The target is an EthD domain-containing protein with this sequence: MPKGVLLVESRPSSPDRLDEFNKWYEEVHIPEVLALEGFVSARRLRPLDGDGPIVTIYDVDGEDLGAVASGLSSAARNGAFTWSDSMQMDPPPAMRFLEETPER

The starting binder is an antibody Fv, with VH and VL chains: VH: EVQLVQSGAEVKKPGESLKISCKGSGYTFTFYALGWVRQMPGKGLEWMGDILPGLSIAYYSEKFKVQVTISADKSISTAYLQWSSLKASDTAMYYCARPGKKKGKLEYYWGQGTLVTVSS VL: DIVMTQTPLSLSVTPGQPASISCRSSQSVLAANGRNLLHWYLQKPGQSPQLLIYEGSNRAEGVPDRFSGSGSGTDFTLKISRVEAEDVGVYYCMQMYSETFTFGQGTKVEIK

Numbering is sequential along each chain rather than by an antibody scheme. Binder residues are marked VH or VL, and unmarked residues belong to the target.

The site covers the helix bearing Ala76 and Arg77, the following loop from Asn78 to Pro93, Met95 on a strand, and a patch around Ala35 and Glu37. At the start, both chains meet Arg77, VH lies against Trp83 and Met89, and VL reaches Ala35 and Glu37. All structures and binding effects here are computed predictions, not measurements. Each step is compared with the working design, the best variant so far, and is carried forward only if it improves on it.

What does VH L55V do in CDR-H2? Predicted binding is essentially unchanged. The leucine only grazes Met95 and the shorter valine makes no lasting contact, so there is probably little to lose.

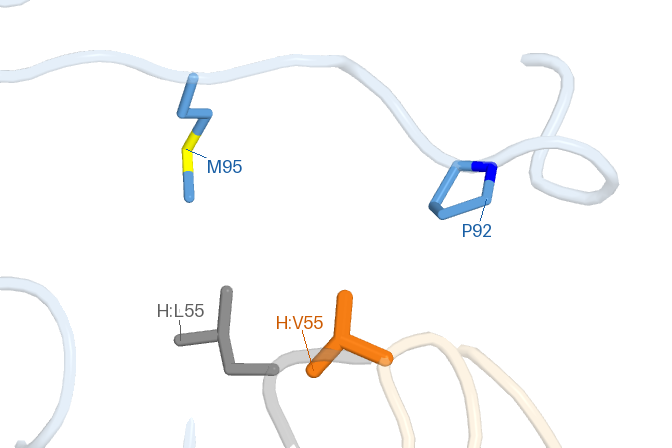
VH L55V near Pro92 and Met95, with the old side chain gray, the new one orange and target residues blue. The close-ups each come from a single predicted structure, whose polar contacts are dashed; only those that persist from model to model count as bonds in the text.

How does VH A33W fare in CDR-H1? It gives a predicted loss. The alanine rests against Arg77, and the tryptophan reaches Ala76 as well. However, VH Asp50 loses its packing against Arg77, and VH Leu52 loses both Ala76 and Arg77. The bulky ring seems to displace its neighbours.

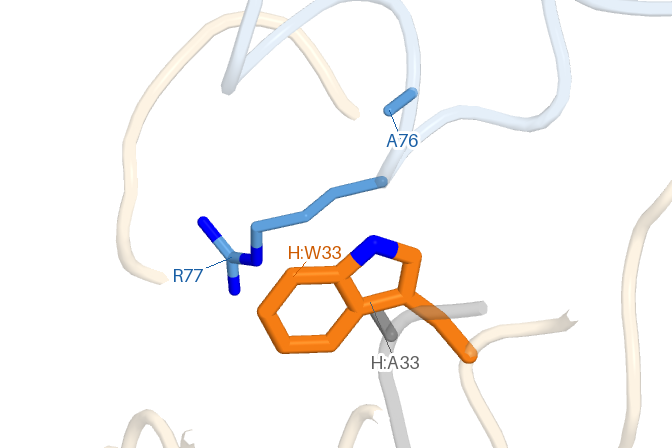
VH A33W beside Ala76 and Arg77.

What follows from VH D50S in CDR-H2? The result is a predicted loss. The aspartate lies against Arg77 and forms a salt bridge with it, whereas the small, neutral serine hardly reaches it. Losing the charge pair is the likely cost.

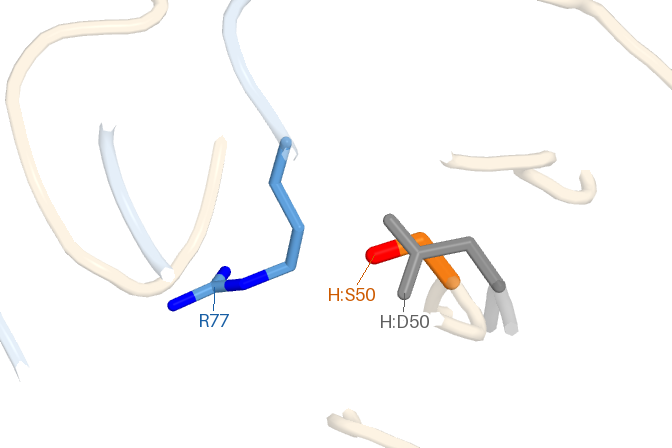
VH D50S beside Arg77.

What about VL F101D in CDR-L3? The predicted loss is large. The phenylalanine lies against Arg77, but with aspartate the binder cannot be placed reliably, so no new contacts can be read. An aromatic ring can support arginine's flat guanidinium group, and an acid here is apparently no replacement.

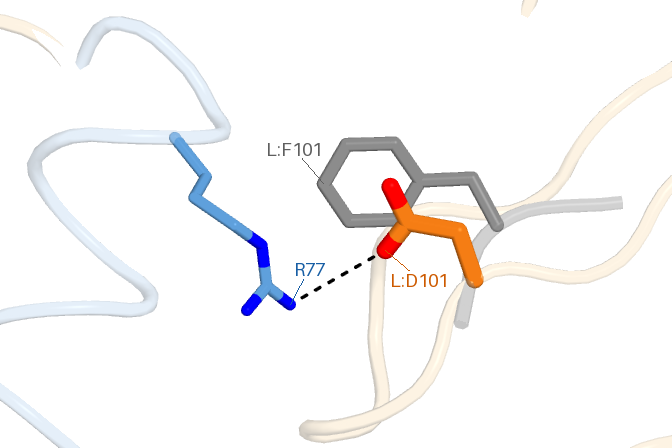
VL F101D with Arg77.

Does VH K101R in CDR-H3 make a difference? It brings a predicted gain and enters the working design. The lysine touches Ala80 and hydrogen-bonds to its backbone. The arginine does both with Gly79 instead, while VL Arg35 takes up a bond to the Ala80 backbone. Since the charge is unchanged, the benefit may come from giving more of the loop's backbone a partner.

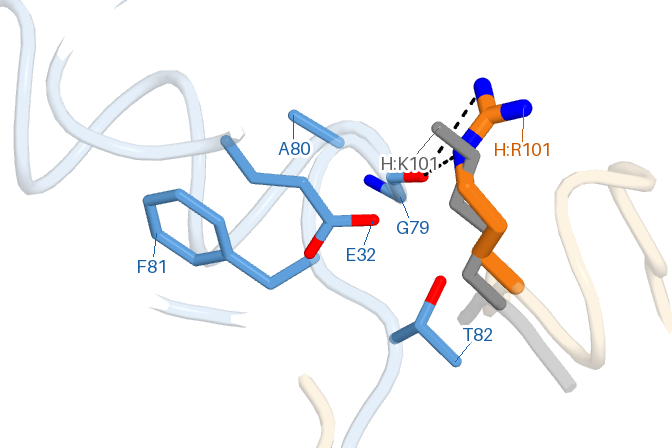
VH K101R with Glu32 and the stretch from Gly79 to Thr82.

What happens with VH L55Y? This is a predicted gain, and it is kept. Where leucine only brushes Met95, tyrosine lies against Pro92, Pro93 and Met95 and hydrogen-bonds to the Pro93 backbone. Proline and methionine offer good surfaces for an aromatic ring, which probably spans a gap that leucine and valine leave open.

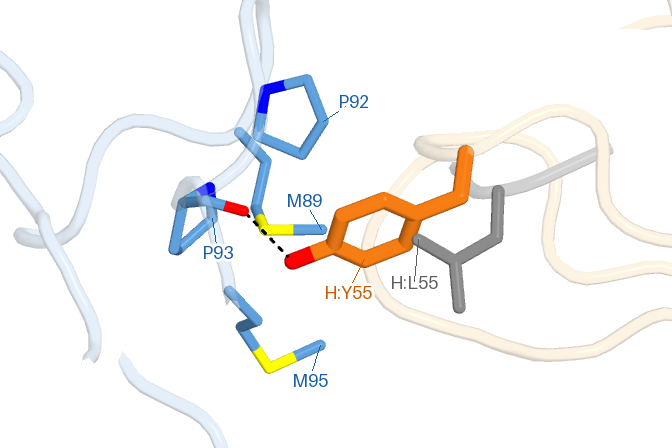
VH L55Y with Met89, Pro92, Pro93 and Met95.

How does one acid compare with the other in VH D50E? There is a large predicted loss. Glutamate retains both the packing and the salt bridge with Arg77, so the contacts do not explain it. Perhaps the extra methylene strains a closely fitted site.

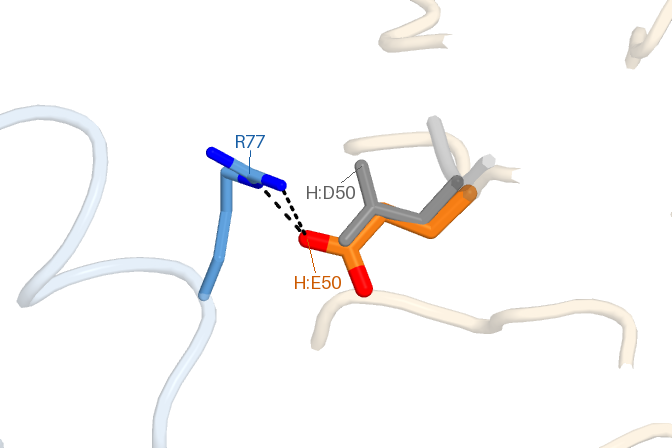
VH D50E beside Arg77.

Does VL S98T in CDR-L3 matter? The prediction hardly moves. Serine and threonine both just skim Ser74. VL Glu99 picks up contact with Ser70 and a hydrogen bond to Ser73, with no evident benefit.

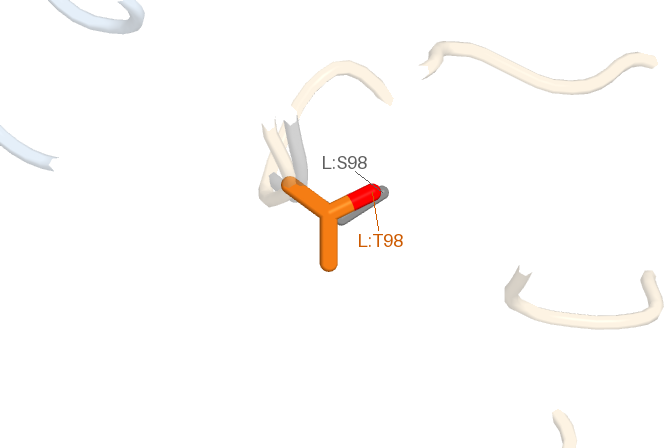
VL S98T, with no target residue near enough to be drawn.

What comes of VH A33E? A large predicted loss follows. Glutamate touches Arg77 as alanine does, but packing is lost between VH Asp50 and Arg77 and between VH Tyr59 and Ser73. As with tryptophan, crowding is plausible, perhaps worsened by repulsion between the two acids.

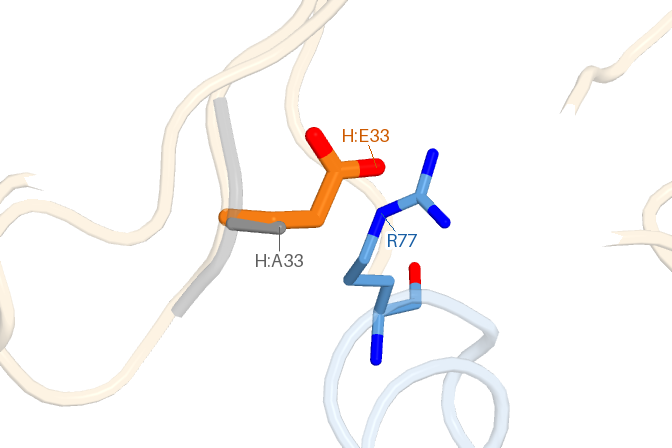
VH A33E beside Arg77.

How does the pair VH F31W + VH G54L perform? It produces a large predicted loss. Tryptophan keeps phenylalanine's backbone hydrogen bond to Trp83 and its contacts with Trp83, Ser84 and Met89, but drops Asp85 and Met87. Leucine meets Met89 and Pro92, where glycine only grazes Pro92. The salt bridge from VH Lys74 to Asp90 disappears, as does the contact of VH Tyr59 with Ser73. Added bulk at either position could be responsible.

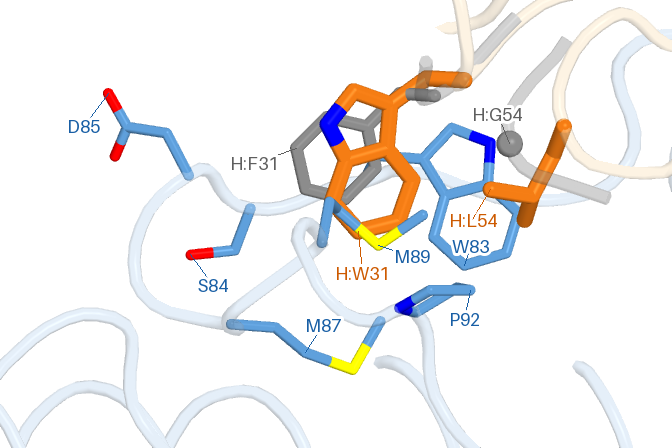
VH F31W + VH G54L with Trp83, Ser84, Asp85, Met87, Met89 and Pro92.

What does VL R35M do in CDR-L1? It leaves predicted binding about level. The arginine's contact with Ala80 is marginal in this comparison, and methionine has no stable partner, while VL Glu99 gains a hydrogen bond to Ser73. This arginine appears to contribute little.

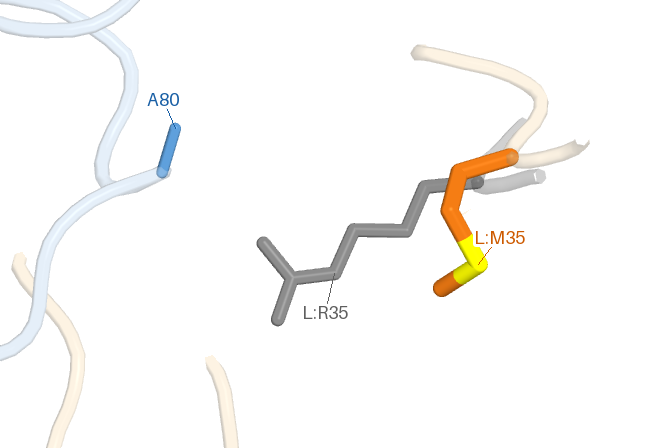
VL R35M near Ala80.

And VH F31L + VH P53V? Together they yield a predicted gain, and both join the working design. Leucine keeps the backbone bond to Trp83 and touches Trp83, Asp85 and Met89, giving up Ser84 and Met87. Neither proline nor valine at VH 53 steadily meets the target. Elsewhere, VH Leu52 loses Arg77, VH Tyr59 loses Ser73 and VH Lys74 loses its salt bridge to Asp90. The contacts do not account for the gain, and neither substitution can be credited alone.

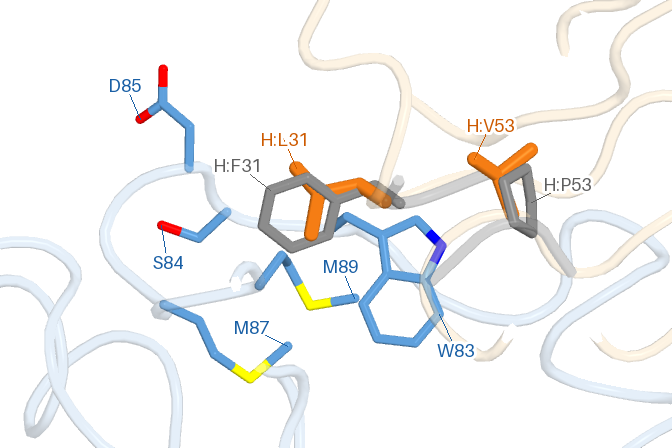
VH F31L + VH P53V with Trp83, Ser84, Asp85, Met87 and Met89.

How does the design respond to VH P99T in CDR-H3? No real change is predicted. Both residues sit at the fringe of Arg77, Asn78 and Gly79, and a new contact between VH Leu31 and Ser84 brings no clear advantage.

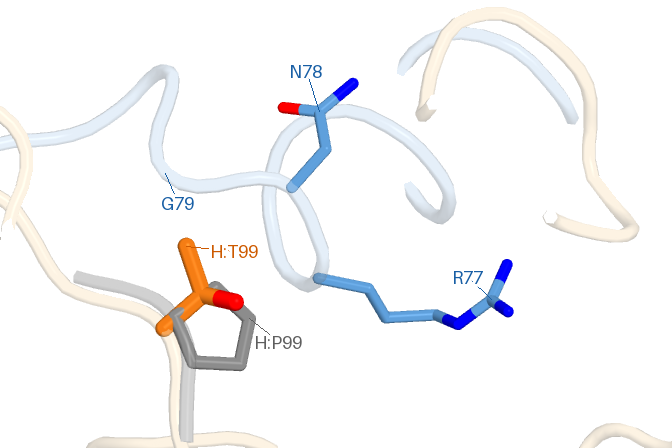
VH P99T near Arg77, Asn78 and Gly79.

What should we expect from VH L31K + VL E99Y? The pair gives a large predicted loss. Lysine keeps leucine's interactions with Trp83 and Met89, forms a salt bridge with Asp85 and hydrogen-bonds to the Ser84 backbone. Tyrosine keeps glutamate's backbone bond to Arg77 and adds contact with Ser70. VH Tyr59 regains Ser73, while VL Phe101 loses Asn78. These mostly added contacts leave the loss unexplained. Partly burying a lysine may be costly, but either substitution could be the cause.

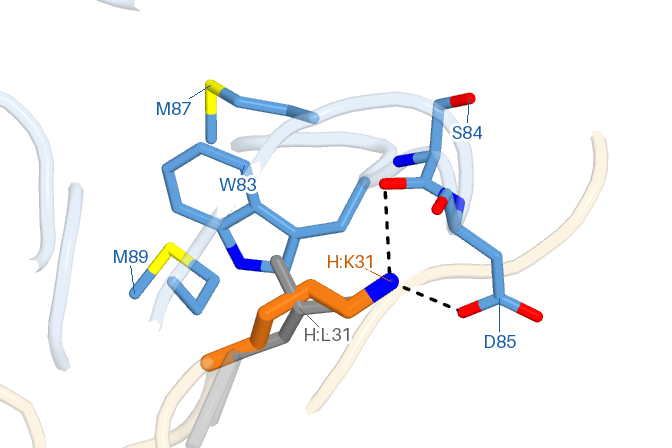
VH L31K with Trp83, Ser84, Asp85, Met87 and Met89.

Where does VH Y55W + VL N33A lead? Predicted binding stays much the same. Tryptophan preserves tyrosine's interactions and adds Met89, while alanine loosens asparagine's contact with Ala35. VH Leu52, VH Tyr59 and VH Pro99 gain contact with Arg77, Ser73 and Asn78 respectively, and VL Arg35 loses its bond to Ala80. The substitutions may each be neutral, or they may cancel.

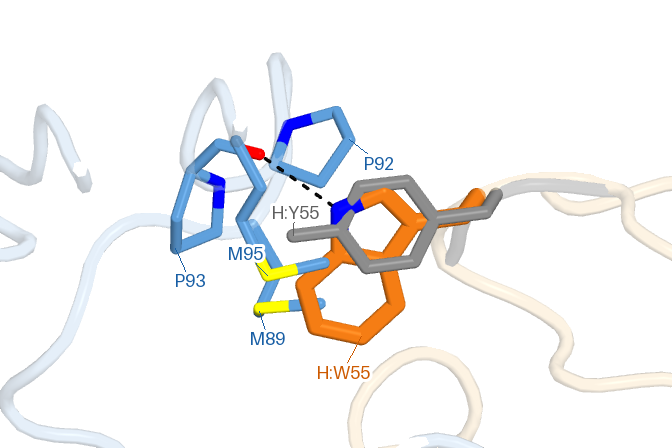
VH Y55W with Met89, Pro92, Pro93 and Met95.

What is the effect of VH L31V + VH Y32I? This step is a predicted loss. Valine still touches Trp83 and Met89, but lacks leucine's backbone bond to Trp83 and its contact with Asp85. Isoleucine meets Trp83 as tyrosine does, and VH Leu52 and VH Pro99 gain Arg77 and Asn78 respectively. Two adjacent beta-branched residues may shift the CDR-H1 backbone, though their effects cannot be separated.

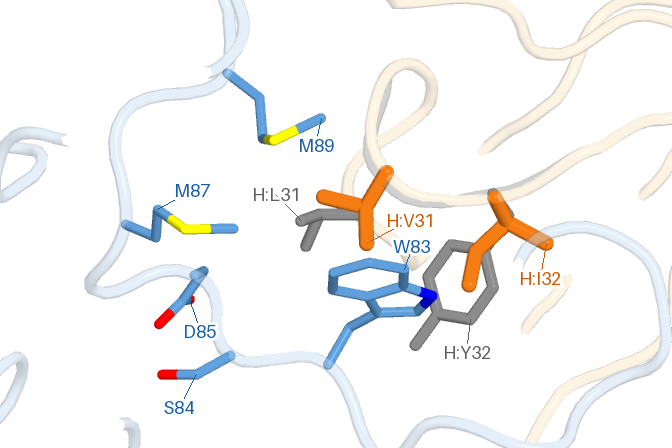
VH L31V + VH Y32I with Trp83, Ser84, Asp85, Met87 and Met89.

How about VH L31V + VH D50Y? Here the predicted loss is large. Of leucine's interactions, valine retains only packing against Trp83. Tyrosine still touches Arg77, but offers a hydrogen bond in place of the salt bridge. VH Tyr59 loses Arg77 and VL Arg35 its bond to Ala80, while VH Thr28 gains Asp85. Harm at VH 50 would fit the other substitutions there, but the valine may share the cost.

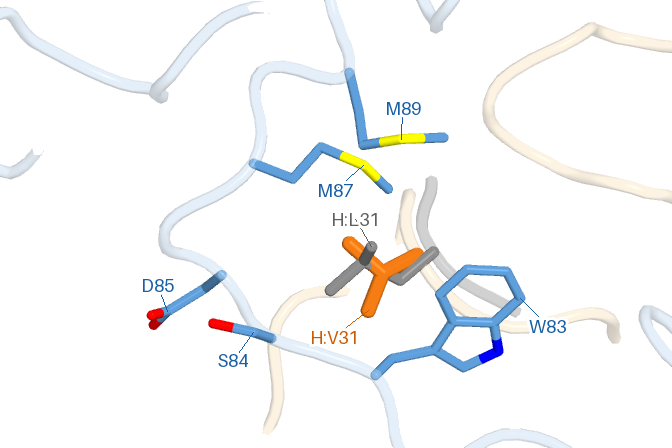
VH L31V with Trp83, Ser84, Asp85, Met87 and Met89.

Does VH T28V in CDR-H1 shift anything? It is predicted to be about neutral. Both side chains only brush Asp85, which suggests a peripheral position, and VH Thr30 gains contact with Met89 to no clear effect.

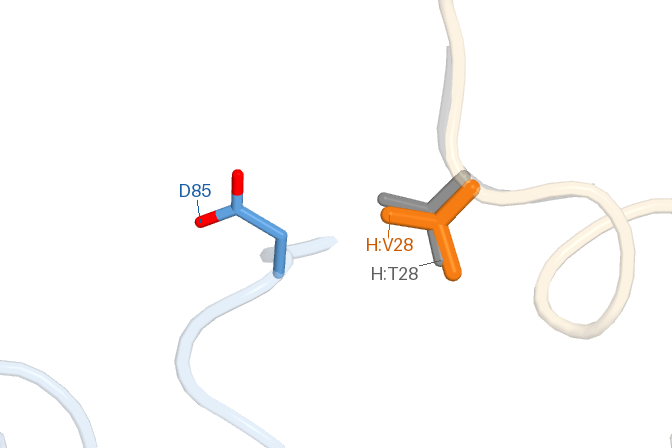
VH T28V near Asp85.

The best design in the series carries VH F31L + VH P53V + VH L55Y + VH K101R. It shows a large predicted gain over the start, and its interface is modelled with confidence.

Its sequence is: VH: EVQLVQSGAEVKKPGESLKISCKGSGYTFTLYALGWVRQMPGKGLEWMGDILVGYSIAYYSEKFKVQVTISADKSISTAYLQWSSLKASDTAMYYCARPGRKKGKLEYYWGQGTLVTVSS VL: DIVMTQTPLSLSVTPGQPASISCRSSQSVLAANGRNLLHWYLQKPGQSPQLLIYEGSNRAEGVPDRFSGSGSGTDFTLKISRVEAEDVGVYYCMQMYSETFTFGQGTKVEIK

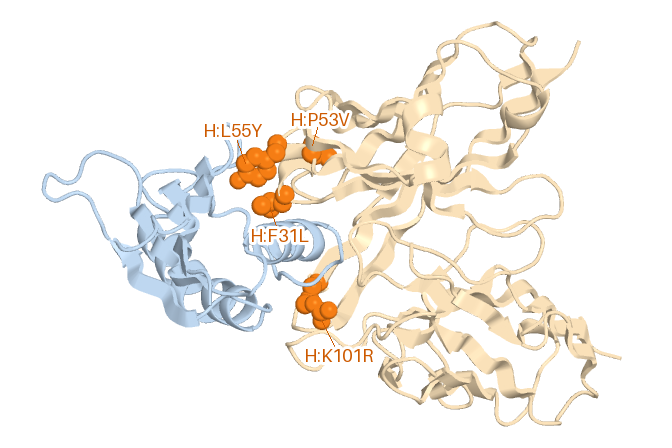
The whole final complex, with the target pale blue, the binder pale orange and the side chains that differ from the start as orange spheres.

What, then, does this target want from a binder? The predictions favor a closely fitted pocket for Arg77, with aspartate at VH 50, a small alanine at VH 33 and an aromatic ring at VL 101. They favor arginine at VH 101 to bond with the Gly79 backbone, and a hydrogen-bonding aromatic at VH 55 to cover Pro92, Pro93 and Met95. Beside Trp83, they prefer leucine at VH 31 with its backbone bond intact, in combination with valine at VH 53.

VH 28, VH 99, VL 35 and VL 98 tolerate the substitutions tried. The predictions argue against enlarging VH 33, putting an acid at VL 101 or replacing VH Asp50, even with glutamate. Around Arg77, they favor fit as well as complementary charge.